# Fitting a minibinder to a phage head-tail adaptor

The surface covered by this binder ran from a short helix, across a patch of β-strands, to a loop carrying proline, leucine and tyrosine. Hydrophobic side chains lay among charged ones along the way. It belonged to a phage head-tail adaptor from Bacilli.

Target sequence: MIFDRYVTFHDKSNRKYDPKQHKYVGDDTKVVKLRANVTDLGTEKSVQLFGDYKHRALVIRLTKEPPEKWSYLTLDGDSKKYVLNTMRTPLKYYTLIVGESDG

The starting design was a helical minibinder of 93 residues: DREERRKELLENLEEIREYLSEKHYKIFKLAFEGNNLEEIKKEIKPESSLKKFYKYLERVYKRLVKVVKKSKDKKEKYIFLIIAFEDFLYENQ

Folding the sequences together gives this model.
């Protein structure tokens, strides 16, 4: 198994609501960056977890524990955001199932 | 702790046992208990080569996918049975 990707965990909690813009503003915090194995969940498993959804789901395997608090993650510096669906450690690896986020 | 994680995985395996052959169930149980490819081969098909046995396990994997797809309840946790066996196969390649 090859851990050739980088996963960056981000936290939105430092953002503040701006009443003039009717939205939250401020920069998200980069919590930590970890080496990972990343595979597609696949259409069959994605339908089982998310129903007939349009979003891609990924299986992310880590050798180190992810941070306790985070909002979303990104891969290899790409801007696409993924949010946690579920996490377990079935055997050896901390294993996240994440789904693509629209926001 | 590994013992708690292994226990949960094995409990989930028991929940789908009725859809598995006795041989396939034993294979998954041995794998999730931490046995390696050679140890499982000795128990299940001692006369087979490791290469031939690995190819057999790839078919066993495909059967597990079908069984989880047909399960009635709590499909999310059964997906991790598939992931665990994928991890086992990759680690023993």
């Amino acid at each position: 198994m090859i851990f050739d990707r980088y996963v960056t965990f981000h936290d939105k909690s430092n953002r503040k609501y701006d009443p003039k813009q009717h939205k939250y503003v401020g920069d998200d915090t980069k919590v930590v960056k970890l080496r990972a194995n990343v595979t597609d969940l696949g259409t069959e498993k994605s339908v089982q977890l998310f129903g007939d959804y349009k979003h891609r789901a990924l299986v992310i395997r880590l050798t180190k524990e992810p941070p306790e608090k985070w909002s979303y993650l990104t891969l290899d510096g790409d801007s696409k955001k993924y949010v946690l669906n579920t996490m377990r450690t079935p055997l050896k690896y901390y294993t996240l199932i994440v789904g693509e986020s629209d926001g | 702790d590994r013992e708690e994680r292994r226990k949960e995985l094995l409990e989930n395996l028991e929940e789908i046992r009725e859809y598995l052959s006795e041989k396939h169930y034993k294979i998954f149980k041995l794998a999730f208990e931490g046995n390696n490819l050679e140890e499982i081969k000795k128990e299940i098909k001692p006369e087979s080569s490791l290469k031939k046995f690995y190819k057999y396990l790839e078919r066993v994997y495909k059967r597990l996918v079908k069984v989880v797809k047909k399960s009635k309840d709590k499909k999310e946790k059964y997906i991790f049975l598939i992931i665990a066996f994928e991890d086992f196969l990759y680690e023993n390649q």

Nothing here was measured: the structures and the outcomes were all computed predictions.

In the starting model, the binder's fifth helix supplied most of the interface. Its Ile79, Phe80 and Ile83 lay across the target's helix and strands, while Glu86, Asp87 and Glu91 paired with positive charges. The binder's first helix ran beside the target's Arg88 to Leu91. A script chose the edits, and each mutant was built from and compared with the incumbent, the best design up to that point.

## Against the target's helix

Incorporating Lys75→Phe was predicted to leave affinity about the same. Lys75, on the binder's fifth helix, had only grazed the target's Gln48, whereas the phenyl ring rested against Lys45, Gln48 and Leu49. The binder's Lys69 gained a backbone hydrogen bond to Gln48, but its Ile79 lost contact with Leu49. The gains and the loss may have cancelled, and the starting design remained the incumbent.

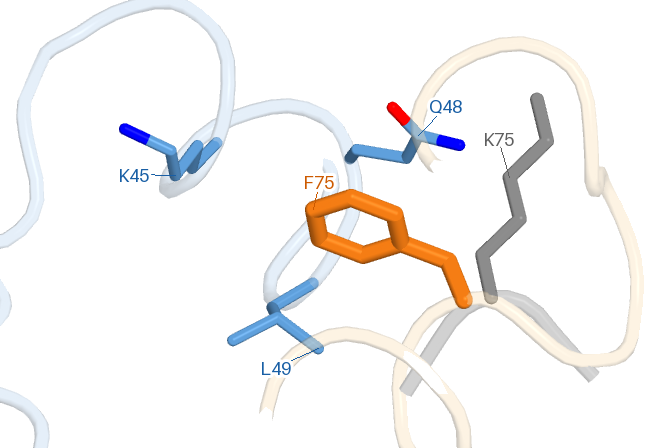
Lys75→Phe, with the old side chain in gray, the new one in orange, and the target's Lys45, Gln48 and Leu49 in blue. In every panel, a dashed line is a polar contact in that particular model; some don't hold up in repeat predictions, and the text doesn't count them.

For Lys69→Leu, the computed verdict was a gain. From the binder's fourth helix, the lysine had made only glancing contact with the target's Glu44 and Gln48. Leucine settled against Glu44 and Lys45, while the binder's Lys74 and the backbone of its Lys75 both engaged Gln48. Glutamate and lysine have hydrocarbon stems beneath their charged tips, and these probably offered leucine a suitable surface. This mutant became the incumbent.

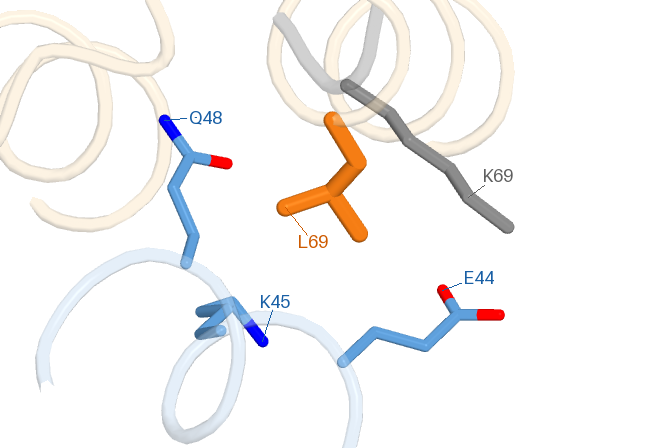
Lys69→Leu beside the target's Glu44, Lys45 and Gln48.

## Across the strands to the proline loop

The Glu86→Ile mutant showed reduced binding in the prediction. In the incumbent, this fifth-helix glutamate formed a salt bridge with the target's Arg61. Isoleucine could not pair with that charge and scarcely reached either Arg61 or Leu41. The binder also shifted, making some new contacts but breaking the bridge from its Glu8 to the target's Arg88 and pulling Leu69 away from Glu44 and Lys45. The acid seemed to help hold the pose, and it stayed.

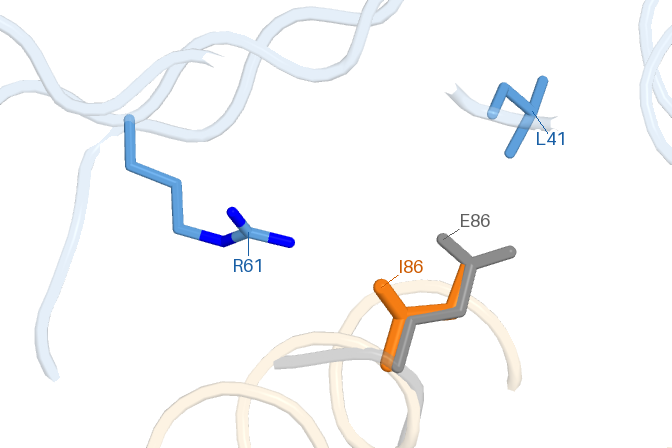
Glu86→Ile near the target's Leu41 and Arg61, with the old binder laid onto the new pose.

Adding Ile79→Ser was expected to make binding far weaker. Ile79 had nestled among the target's Lys45, Gln48 and Leu49. With serine there, the binder could no longer be placed on the target with confidence, so no new contacts could be read. A small polar side chain plausibly left a gap where the interface needed hydrophobic bulk. The edit was dropped.

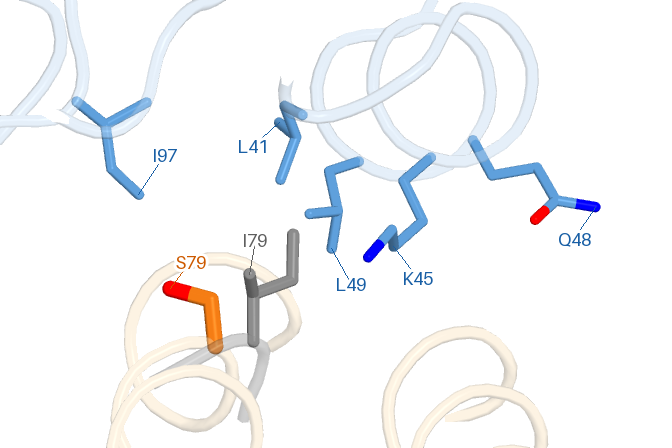
Ile79→Ser with the target's Leu41, Lys45, Gln48, Leu49 and Ile97.

Ala84→Met amounted to a predicted setback. Alanine, further along the fifth helix, had sat against the target's Leu91, and methionine reached Pro90 and Thr95 as well. However, the binder's Phe80 lost its hold on Pro90, and its Glu86 lost the bridge to Arg61. The longer side chain may have crowded a spot that alanine already fitted, gaining contacts at its neighbours' expense. Alanine was retained.

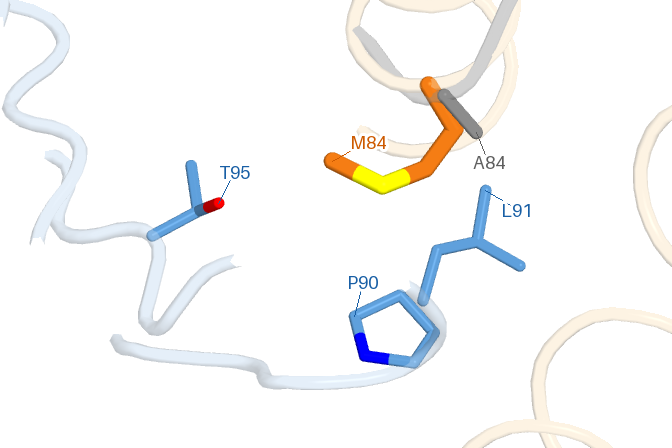
Ala84→Met with the target's Pro90, Leu91 and Thr95.

For Arg5→Phe, the computed call was binding much weakened relative to the incumbent. Arg5, on the binder's first helix, had leaned on the target's Thr89. The ring kept that contact and added Arg88, and the binder's Arg2 found the backbone of Leu91. Against this, the binder's Leu9 left Leu91, and hydrogen bonds to the target's Gln48 and Thr86 disappeared. A rigid ring at this edge may have unsettled the wider interface, and it was not kept.

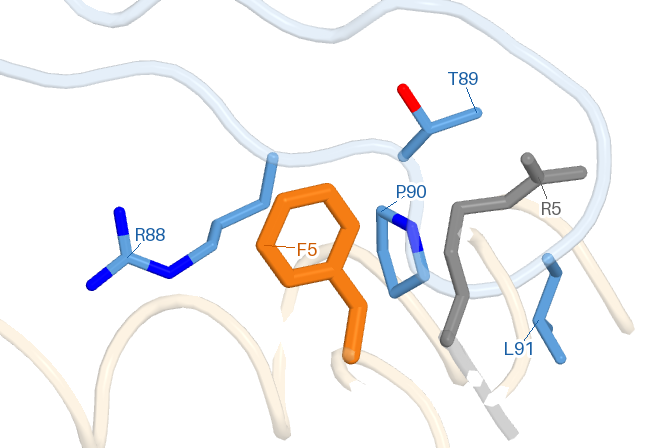
Arg5→Phe alongside the target's Arg88, Thr89, Pro90 and Leu91.

## Around the target's Gln48

Incorporating Val68→Ser made no clear difference to modelled affinity. Valine and serine alike merely brushed the target's Gln48 from the fourth helix. Elsewhere, the binder's Glu86 gained a salt bridge with Lys45 and its Asp87 met Met1, without evident benefit. The position seemed too peripheral for this swap to matter, and the incumbent kept its valine.

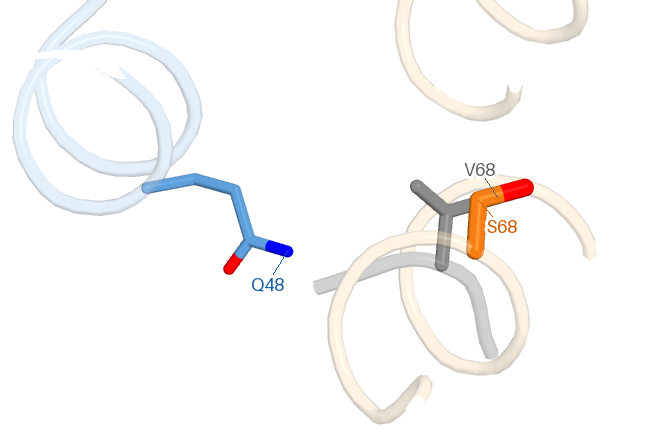
Val68→Ser next to the target's Gln48.

The predicted verdict on Leu69→Gln was a loss. Glutamine gave up leucine's seat on the target's Glu44 and Lys45 and only skimmed Gln48. That target residue also lost its contacts with the binder's Ile79 and the backbone of Lys75. Glutamine is close to leucine in size, so the result suggested that nonpolar character was what suited this spot. Leu69 stayed.

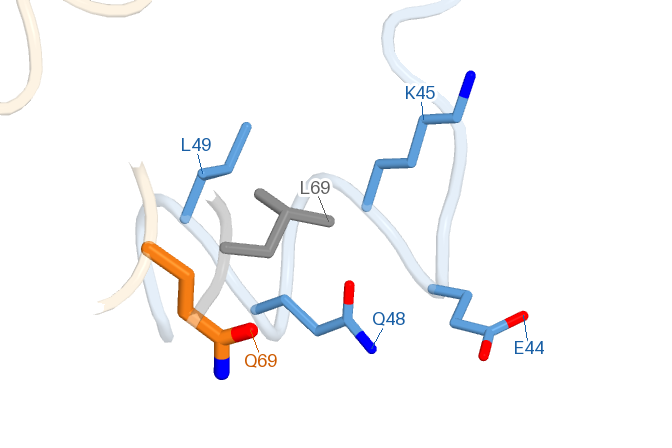
Leu69→Gln with the target's Glu44, Lys45, Gln48 and Leu49.

The Lys75→Phe mutant, built this time on the Leu69 incumbent, showed improved binding in the model. Lys75 had offered a backbone hydrogen bond to the target's Gln48, while the ring again covered Lys45, Gln48 and Leu49. The backbone of the binder's Leu69 now bonded to Gln48, and its Arg5 and Arg6 engaged Leu91, although a few contacts went, including the hydrogen bond from its Glu76 to Thr86.

Phe75 was carried forward. The same edit had been neutral earlier, and the two backgrounds differed only at position 69. Leucine and phenylalanine may have worked together to cover the target's helix, a reminder that an edit's value can depend on its neighbours.

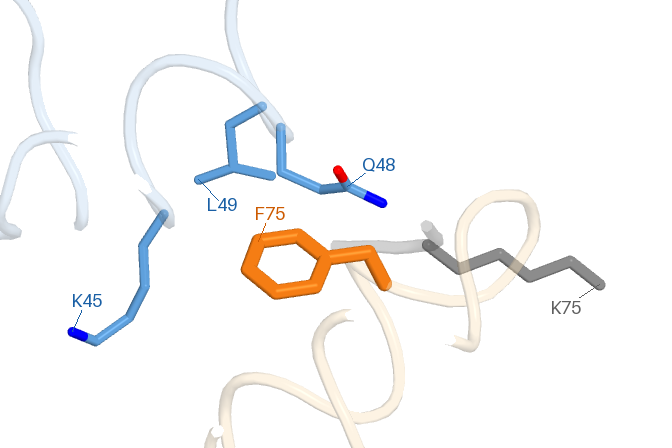
Lys75→Phe in the Leu69 binder, with the target's Lys45, Gln48 and Leu49.

Putting Phe75→His into the binder was predicted to make binding weaker. Histidine hardly reached the target's Gln48 and Arg88, and the broad contact with the target's helix was gone. The hydrogen bonds just gained by the binder's Arg5 and Leu69 went too. A smaller, more polar ring was apparently a poor substitute on this surface, so Phe75 remained.

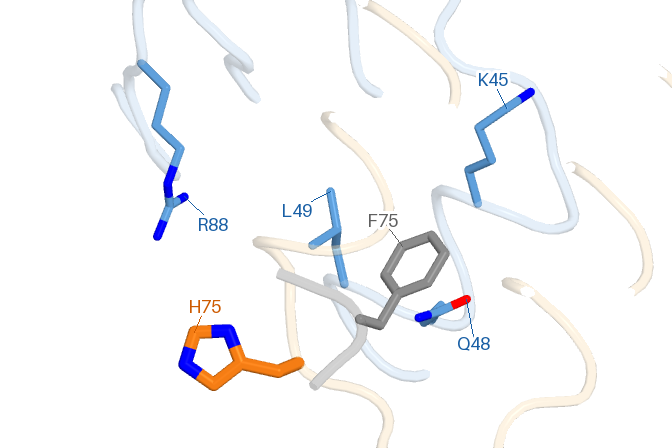
Phe75→His with the target's Lys45, Gln48, Leu49 and Arg88.

## Where strand meets loop at the target's Arg88

Phe80→Trp came out as a predicted improvement. Phenylalanine had lain across the target's Thr86, Arg88, Pro90, Thr95 and Ile97, and tryptophan exchanged Thr86 for Met87 while keeping the rest. The binder's Leu69 added contact with Gln48, and its Tyr90 formed a backbone-to-backbone hydrogen bond with Met1, though its Ile79 and Ile83 drew away from Lys45 and Thr95 respectively. The broader indole ring probably filled this patch more fully. This mutant became the incumbent.

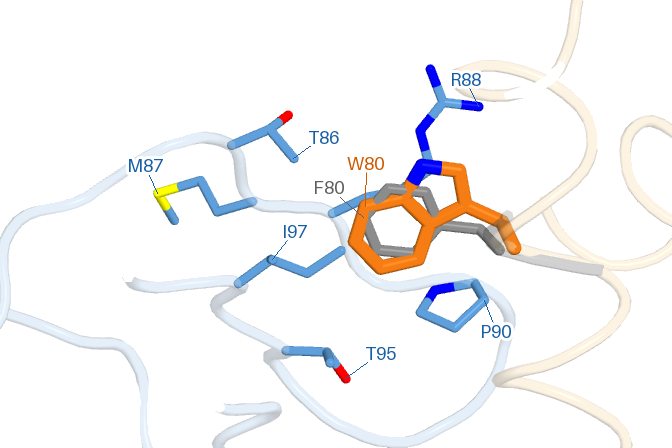
Phe80→Trp among the target's Thr86, Met87, Arg88, Pro90, Thr95 and Ile97.

With Arg5→Glu, modelled binding was weakened relative to the incumbent. Arginine had touched the target's Thr89 and hydrogen-bonded to the backbone of Leu91. Glutamate lay against Arg88 and Thr89 and bonded to the backbone of Thr89 instead, making no salt bridge with Arg88. Farther off, the binder's Asp87 lost contact with Met1 and Tyr93. Arginine stayed, and since phenylalanine had also fared worse, its long reach and hydrogen-bond donors may have suited this loop.

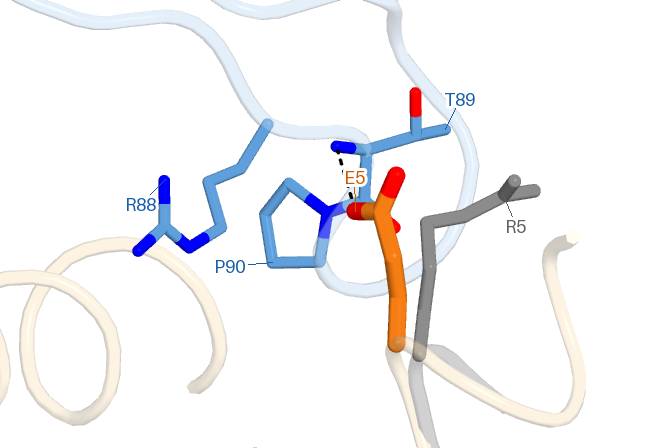
Arg5→Glu near the target's Arg88, Thr89 and Pro90, with the old binder laid onto the new pose.

## Along the helix and loop flanks

Incorporating Lys72→Ile was expected to reduce affinity. In the loop between the binder's fourth and fifth helices, both side chains made only faint contact with the target's Gln48. The differences lay elsewhere: the binder's Arg5 lost its hydrogen bond and its Asp87 left Met1 and Tyr93, while its Trp80 and Ala84 gained contacts. Nothing at the edited site explained the result, and the lysine was kept.

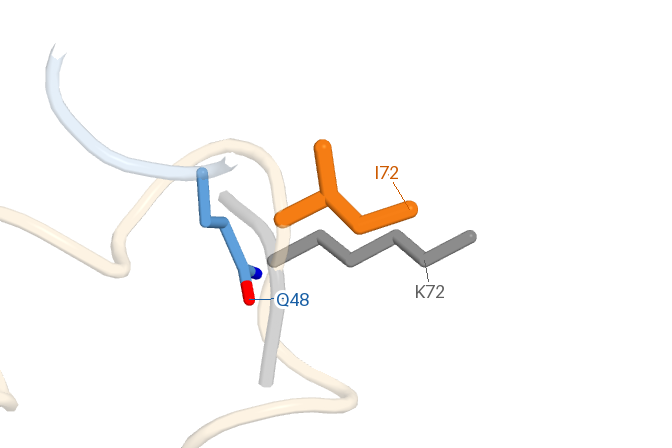
Lys72→Ile beside the target's Gln48.

For Leu69→Lys, the computed verdict was a large loss. Leucine had been covering the target's Glu44, Lys45 and Gln48. The restored lysine kept the backbone hydrogen bond to Gln48 and even formed a salt bridge with Glu44, but its side chain rested on Glu44 alone. Hydrogen bonds from the binder's Arg5 and Tyr90 were lost as well. An exposed salt bridge competes with water, and this one probably could not repay the lost hydrophobic cover. Leu69 held its place.

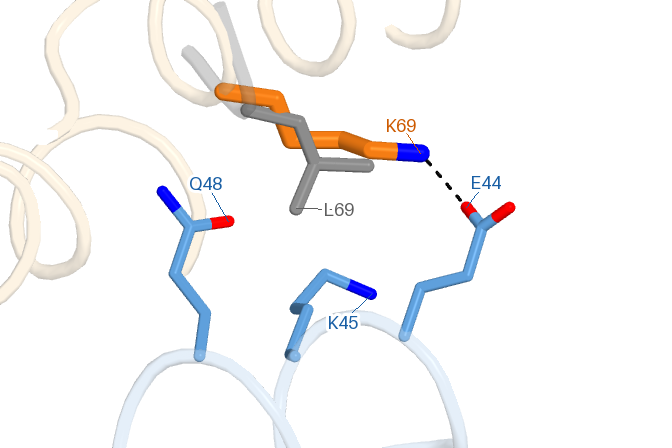
Leu69→Lys with the target's Glu44, Lys45 and Gln48.

The Arg6→Thr mutant showed essentially unchanged binding in the prediction. Both side chains sat on the first helix at the fringe of the target's Leu91, and no other contacts changed. Unlike its neighbour Arg5, this arginine appeared to contribute little. The incumbent stood.

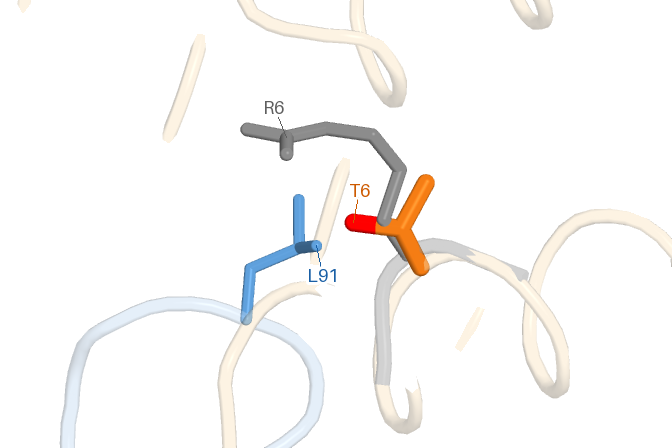
Arg6→Thr next to the target's Leu91.

Adding Tyr61→Phe was predicted to weaken binding. The tyrosine, on the binder's fourth helix, had just reached the target's Lys45, and phenylalanine made no consistent contact with the target. The distant changes matched those seen with Lys72→Ile, so they said little about this position in particular. The contacts left the value of the hydroxyl unexplained, and the edit was set aside.

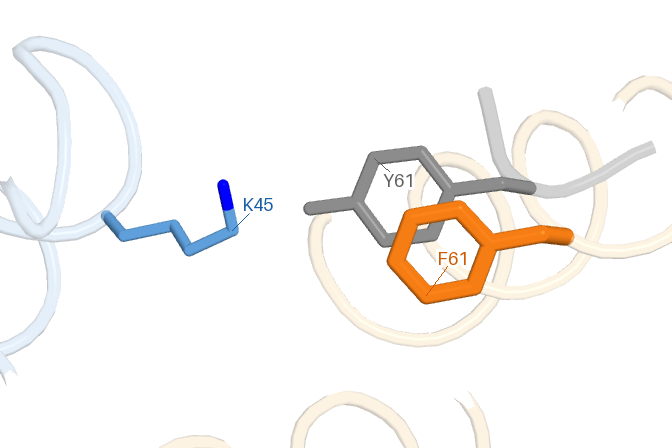
Tyr61→Phe near the target's Lys45.

## The interface as a whole

The best design carried Lys69→Leu, Lys75→Phe and Phe80→Trp. It ranked far above the start in the predictions, and its interface was modelled with confidence.

Final sequence: DREERRKELLENLEEIREYLSEKHYKIFKLAFEGNNLEEIKKEIKPESSLKKFYKYLERVYKRLVKVVLKSKDKFEKYIWLIIAFEDFLYENQ

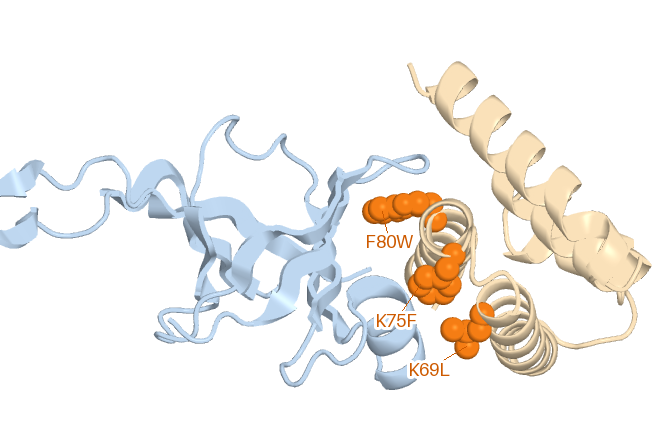
The final complex, with the target in pale blue, the binder in pale orange, and the side chains that differ from the start as orange spheres.

The predictions favored hydrophobic cover for the target's helix from Glu44 to Leu49, despite its polar residues. That meant leucine at binder position 69 rather than lysine or glutamine and, with that leucine present, phenylalanine at 75 rather than lysine or histidine. Toward the strands, they favored isoleucine at 79, a broad tryptophan ring at 80 and a small alanine at 84.

Around that core, they favored an acid at 86 facing the target's Arg61, and arginine at 5 reaching the backbone of the proline loop. The binder's Glu8, Asp87 and Glu91 also paired with the target's Arg88, Arg61 and Lys92, though no mutant tested them. Tyr61 and Lys72 were preferred for unclear reasons, while positions 6 and 68 each tolerated a small polar replacement.

By these predictions, a binder for this target should avoid polar side chains at 69, 75 and 79, extra bulk at 84, and the loss of the acid at 86 or the arginine at 5.